The target is an anti-sigma factor antagonist from Micromonospora, possibly a single domain of it.

Target sequence: MGQHSDRFHVEITVGDQVVDVRAVGEIDIATVGSFRAALWAAPARPLLRLDLSGVRVLSAAAVRTLIAAHLRVRARGGELVLVDPDPVVARVLRAAGLHRVLPVRQSATVATAGVTELVPA

Starting nanobody, numbered sequentially along the chain: QVQLVESGGGLVQAGGSLRLSCAASGSTSSIYSMGWYRQAPGKQRDFLAVIVTESVTIYADSVKGRFTISRDNAKNTAYLQMNSLKVEDTAVYYCAAKLTEDDESDYWGQGTQVTVSS

In silico complex, binder last:
Amino acid sequence: MGQHSDRFHVEITVGDQVVDVRAVGEIDIATVGSFRAALWAAPARPLLRLDLSGVRVLSAAAVRTLIAAHLRVRARGGELVLVDPDPVVARVLRAAGLHRVLPVRQSATVATAGVTELVPA
Amino acid sequence: QVQLVESGGGLVQAGGSLRLSCAASGSTSSIYSMGWYRQAPGKQRDFLAVIVTESVTIYADSVKGRFTISRDNAKNTAYLQMNSLKVEDTAVYYCAAKLTEDDESDYWGQGTQVTVSS
């Protein structure tokens, strides 16, 4: 179990309106349990924002977990939004049709630095 | 059936520290998650921290860096180490536990009062 944490970790911060989750590394059959545990343990908020910019591998098991998380978040009155998948991960999401089920967004960085806006992917 | 008992609350000066404990008892071989919440007079119950069996810890923004949740699985006990306490931290602190990852209902303790004086 400790060896799998070296390949994957998650950082979660809970605000009044938003749960921010940053996933880093590989989400596959060996690590998806930790990913699910983090998503399920977070308190309900109107927005769960999952930052995928640090994710290198998104397996089929991870896709199934995202679908389950989407349904659970909706049942609790919230919305799950995926943010900043790299091109490889974005292709997996599109191939699985997940972009048609839940929002996938990109952060926008303007020339004045330090200003970040979420835009549709 | 699970019962939760909080302890460690009391009066403390601003800038001080307290350690809360939450002991779980009853018919459980393991507890999936344990967490801490607080409620100040006239306010809603606020999430503070949770720790899961896989050692996942989650903190509210307002306490991150000052509060640390930990867990002794052998004793089915969770702890909340609270440092750099502020008057705004004055509240009744509640422990909660889930036996499974399902989000149906938590078990709750009766609460312990924490009062931070300036």

Both the structures and the binding outcomes here are in silico predictions from a model, not measurements.

The first design made D103E in the nanobody's CDR3, where the aspartate had no consistent contact with the target. Predicted binding was unchanged. The longer glutamate reached target R76 and formed a salt bridge, but exposed ion pairs compete with water and often add little. The starting sequence remained the reference, the best design so far.

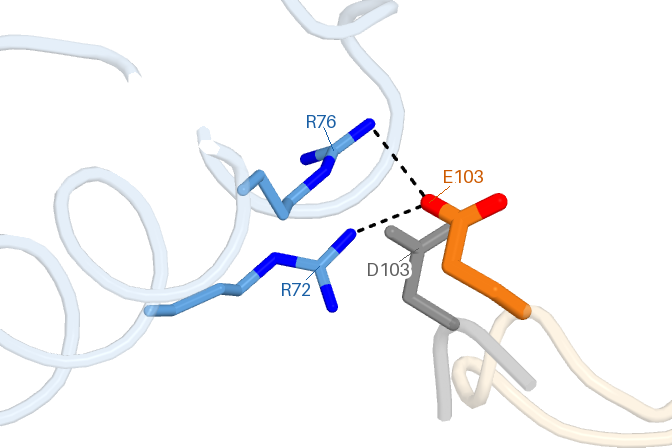
D103E beside target R72 and R76, with the old side chain in gray, the new one in orange and target residues in blue. These views use one predicted model apiece and draw its polar contacts as dashes; only those that persist from model to model count as bonds in the text.

Next came Y32N+Y59V. Y32 in CDR1 grazed target A37 and W40, while Y59 in CDR2 made a backbone hydrogen bond to target V14. This design was predicted to bind much more weakly. The model could not place it reliably, so there were no new contacts to interpret, and neither mutation could be singled out.

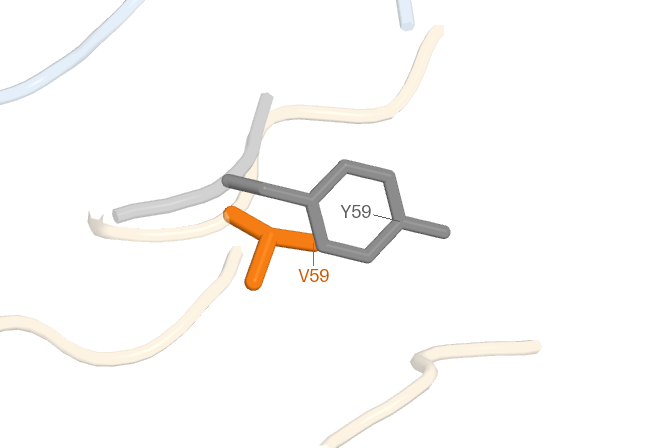
Y59V, with no target residue near enough to draw.

I58F changed a CDR2 isoleucine that nestled against target I12, A41 and A42. Predicted binding was sharply reduced, and again no trustworthy pose emerged. Phenylalanine is hydrophobic too, so the likely problem was fitting a large, rigid ring between the target's strand and helix.

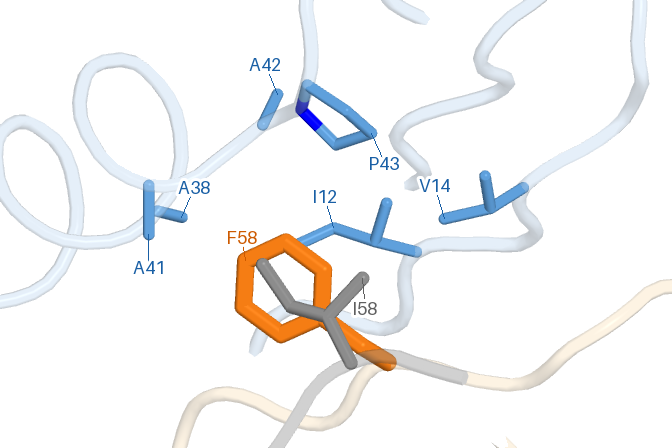
I58F with target I12, V14, A38, A41, A42 and P43.

Y59L replaced the tyrosine whose backbone bonded to target V14. The mutation was predicted to be harmless. Leucine only brushed target M1 and V14, and the backbone bond disappeared, along with the hydrogen bonds from nanobody D61 to target V14 and from nanobody K64 to target T13. The contacts don't explain why those losses cost nothing, and the reference stayed as it was.

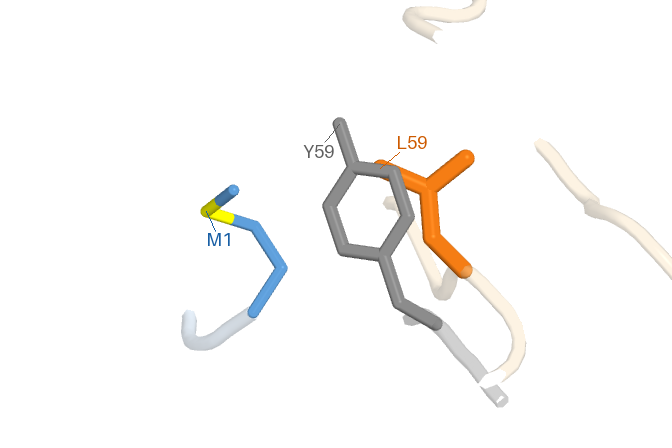
Y59L with target M1.

D106P altered a residue near the end of CDR3 that made no lasting contact with the target. Predicted binding improved, and this became the reference. Proline made no lasting contact either, so the effect was presumably indirect, perhaps from restricting the loop's backbone or removing a negative charge.

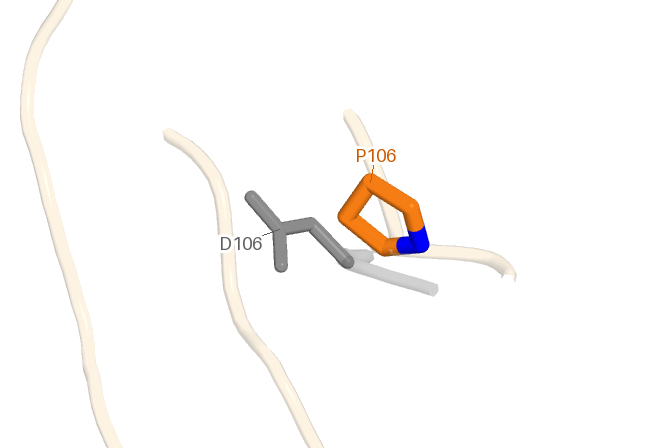
D106P, with no target residue within drawing range.

With P106 in place, E101W replaced a CDR3 glutamate that formed a salt bridge with target R36 and leaned on W40. It was predicted to be harmful. Tryptophan lay against both residues but could not keep the ion pair. Nearby, nanobody D103 lost the salt bridges it made in this reference to target R72 and R76, while nanobody E104 gained one to R72. The bulky ring may have pushed the loop into a less favorable arrangement.

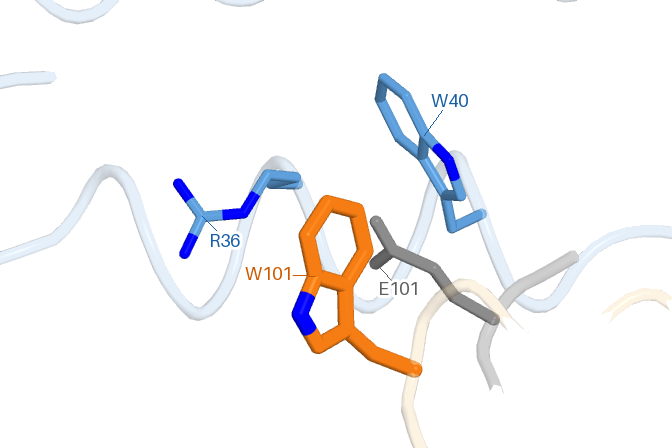
E101W with target R36 and W40.

T28I changed a CDR1 threonine that had no regular contact with the target. Predicted binding was weaker. Isoleucine also stayed clear of the target, so the contacts offer no explanation, although an effect on the loop's shape is possible.

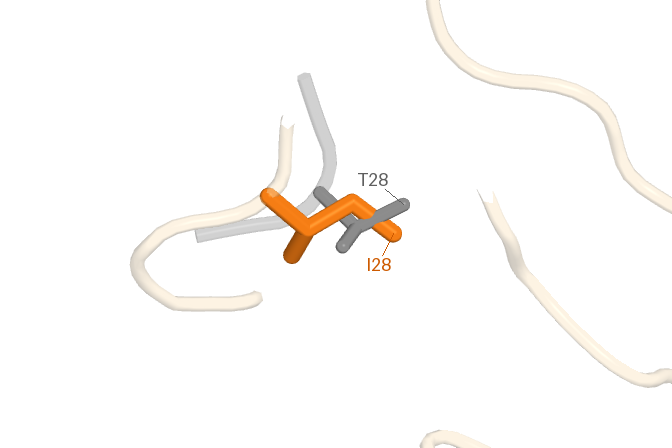
T28I, with no target residue close enough to show.

E101N returned to the glutamate that paired with target R36 and rested on W40. This time predicted binding held steady, and the reference was retained. Asparagine kept the W40 contact and gave up the salt bridge. That suggested the ion pair was dispensable, and that tryptophan's trouble had more to do with its bulk.

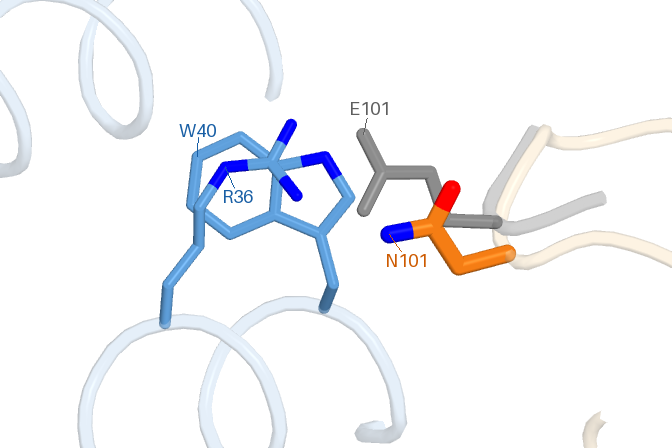
E101N with target R36 and W40.

V52I added one carbon to a CDR2 valine that lightly touched target A37 and A41. The design was predicted to bind more tightly and became the reference. Isoleucine itself only skimmed A41, but the whole nanobody shifted. The backbones of nanobody S55 and T57 gained hydrogen bonds to target V10, and S55 also bonded to S34 in the target's helix. In exchange, nanobody F47 left target V14 and P43, and nanobody I58 left A42. The gain probably came from this new seating, which paired more of CDR2 with the target's strand, as in an extended beta sheet.

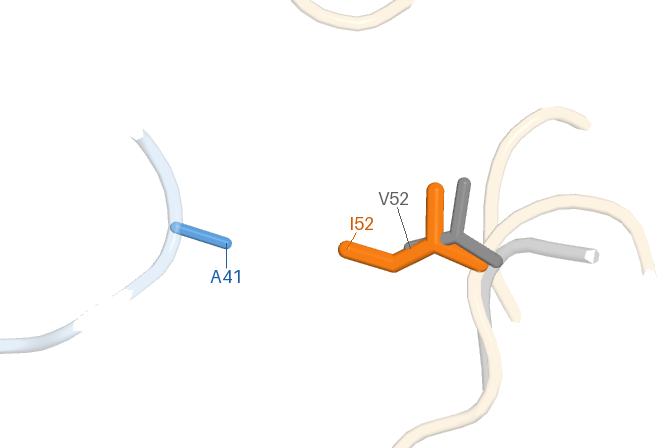
V52I with target A41, the old binder overlaid on the new pose.

On the reference carrying V52I+D106P, E54D shortened a CDR2 glutamate that brushed G2, Q3 and S5 at the target's N terminus. Predicted binding was about the same, and the mutation was not kept. Aspartate made similarly faint contacts with H4 and S5, as might be expected for a conservative swap at the rim of the interface.

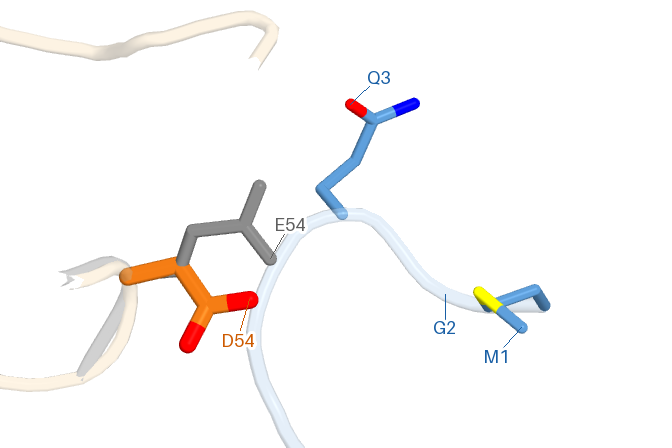
E54D with target M1, G2 and Q3.

E101K reversed the charge of a residue that, in the shifted pose, only grazed target R36. It was predicted to be harmless, though it earned no place in the reference. Lysine put a positive charge close to the arginine with no evident penalty, perhaps because both flexible side chains could stay solvated. Charge again seemed to matter little here.

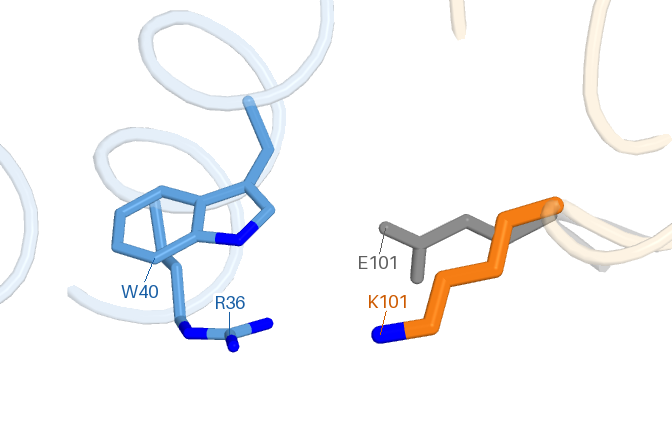
E101K with target R36 and W40.

E54T+Y59L combined two CDR2 mutations. E54 made glancing contact with the target's N terminus, while Y59 now lay against target E11 and made backbone hydrogen bonds to I12 and V14. Predicted binding was reduced. T54 had no persistent contact, and L59 kept both backbone bonds but lost E11. New contacts from nanobody S55 to target H9 and from nanobody V56 to target S34 did not compensate. The tyrosine may have mattered more in this pose than when Y59L was tried earlier, but E54T could equally have been responsible.

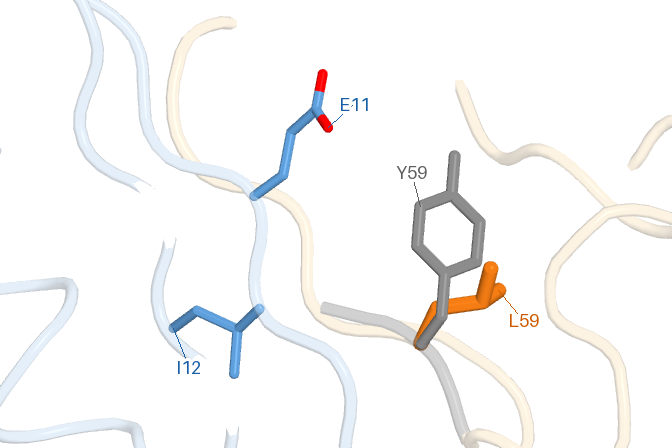
Y59L with target E11 and I12.

I58R+Y59I replaced the isoleucine sitting against target I12 and A41, together with the tyrosine that touched E11 and paired with the strand. Predicted binding was far weaker. Arginine contacted I12 and V14 and hydrogen bonded to the backbone of A41, while I59 kept the backbone bonds but lost E11. Nanobody D61 traded its packing against target V14 and G15 for T13, and nanobody V56 picked up target S34. Placing a charge in a hydrophobic patch was a plausible cost, though it could not be separated from the loss of the tyrosine.

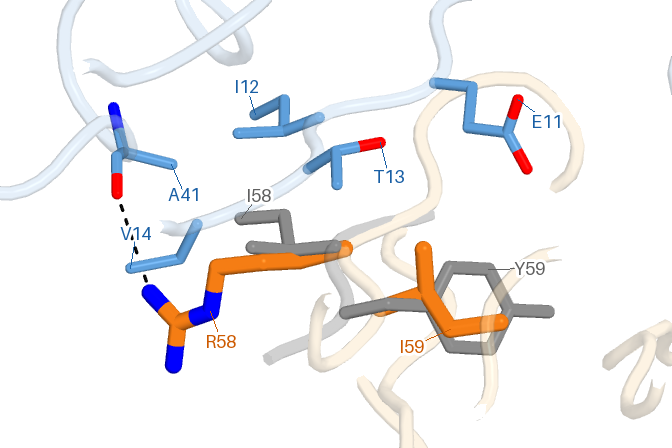
I58R+Y59I with target E11, I12, T13, V14 and A41.

E54D+E104K changed the glutamate that skimmed the target's N terminus and a CDR3 glutamate with no stable target contact. The pair was predicted to be helpful and was carried forward as the reference. Neither new residue held a contact, so the interface doesn't explain the gain. Since E54D alone had been neutral on the same background, E104K or the combination was the likely source, possibly by easing repulsion within the acidic CDR3.

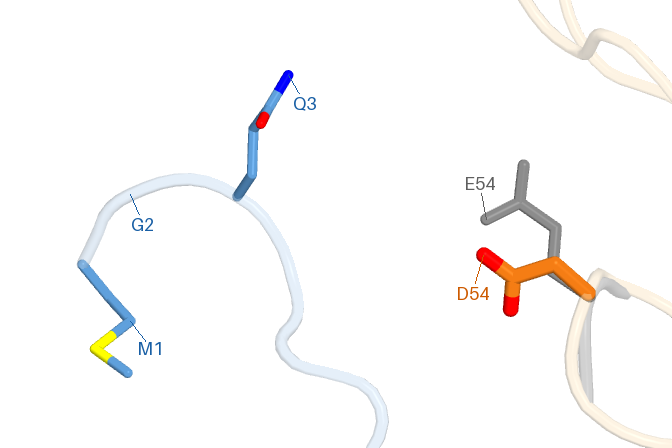
E54D with target M1, G2 and Q3.

S55D changed the CDR2 serine that made a backbone bond to target V10 and a hydrogen bond to S34. It left predicted binding unchanged and was not adopted. Aspartate preserved both bonds and fitted more snugly against S34, so either small polar residue seemed able to do the job.

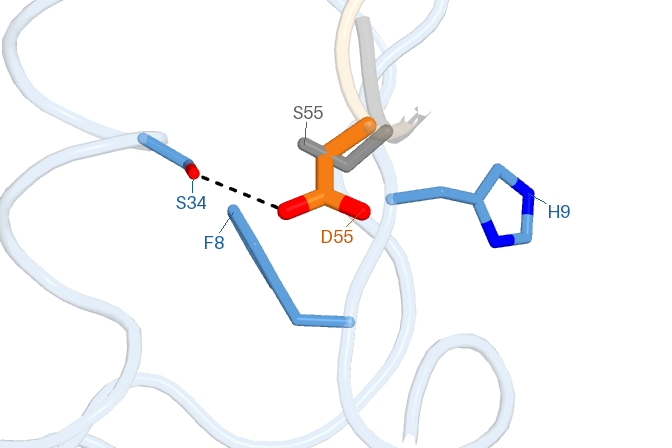
S55D with target F8, H9 and S34.

I58F was then made on the current reference, where the isoleucine contacted target I12 and A41. The design was predicted to bind more weakly. The ring touched I12, A38, A41 and A42, while neighboring nanobody V56 lost target V10 and gained S34. Broader contact did not mean a better fit, and the ring may have crowded CDR2 against the helix, in line with its earlier result.

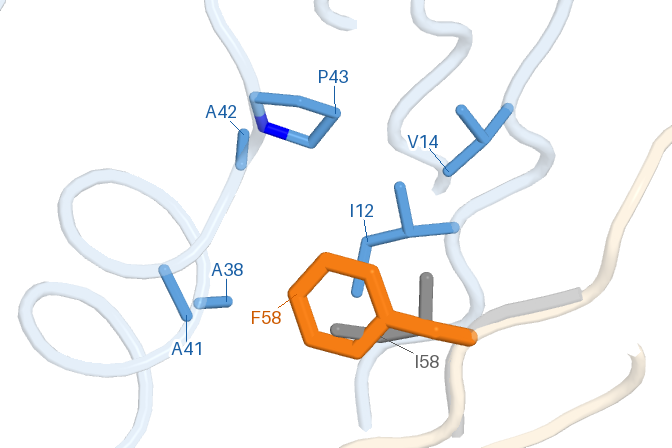
I58F among target I12, V14, A38, A41, A42 and P43.

The best design overall carried V52I+E54D+E104K+D106P. It was predicted to bind much more tightly than the starting nanobody, with a confidently modelled interface.

Final sequence: QVQLVESGGGLVQAGGSLRLSCAASGSTSSIYSMGWYRQAPGKQRDFLAVIITDSVTIYADSVKGRFTISRDNAKNTAYLQMNSLKVEDTAVYYCAAKLTEDDKSPYWGQGTQVTVSS

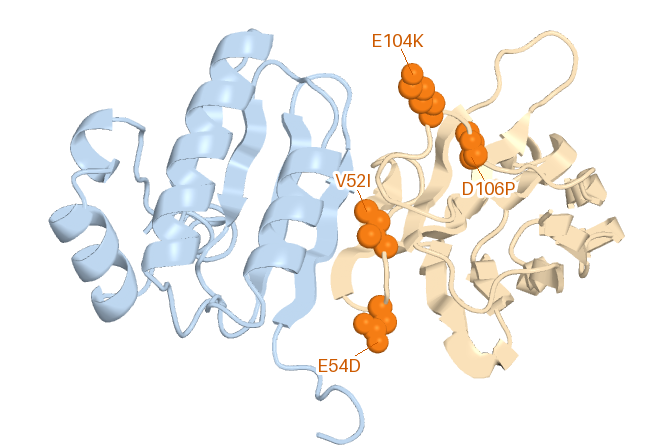
The final complex, with the target in pale blue, the nanobody in pale orange and the side chains that differ from the start as orange spheres.

For this target, the predictions favor a binder that lays its backbone along the strand from V10 to V14 and covers the neighboring helix with compact hydrophobic side chains. Nanobody S55, T57, Y59 and D61 supplied the backbone hydrogen bonds, and K64 bonded to target T13. Nanobody V56 and I58 filled the space between strand and helix, against target V10, I12, A38 and A41. Isoleucine was preferred over valine at 52, apparently for the pose it allowed, and serine or aspartate suited position 55 beside target S34. Tyrosine looked the safest choice at 59, where it contacted target E11, although the evidence came from double mutants.

Away from that core, the predictions favored proline at 106, threonine over isoleucine at 28, and lysine at 104 together with aspartate at 54. Position 101 formed a salt bridge with target R36 as glutamate but also tolerated asparagine and lysine, so peripheral ion pairs seem a poor thing to chase. The predictions argue against a large aromatic at 58 or 101 and, less certainly, against a positive charge in the hydrophobic site at 58.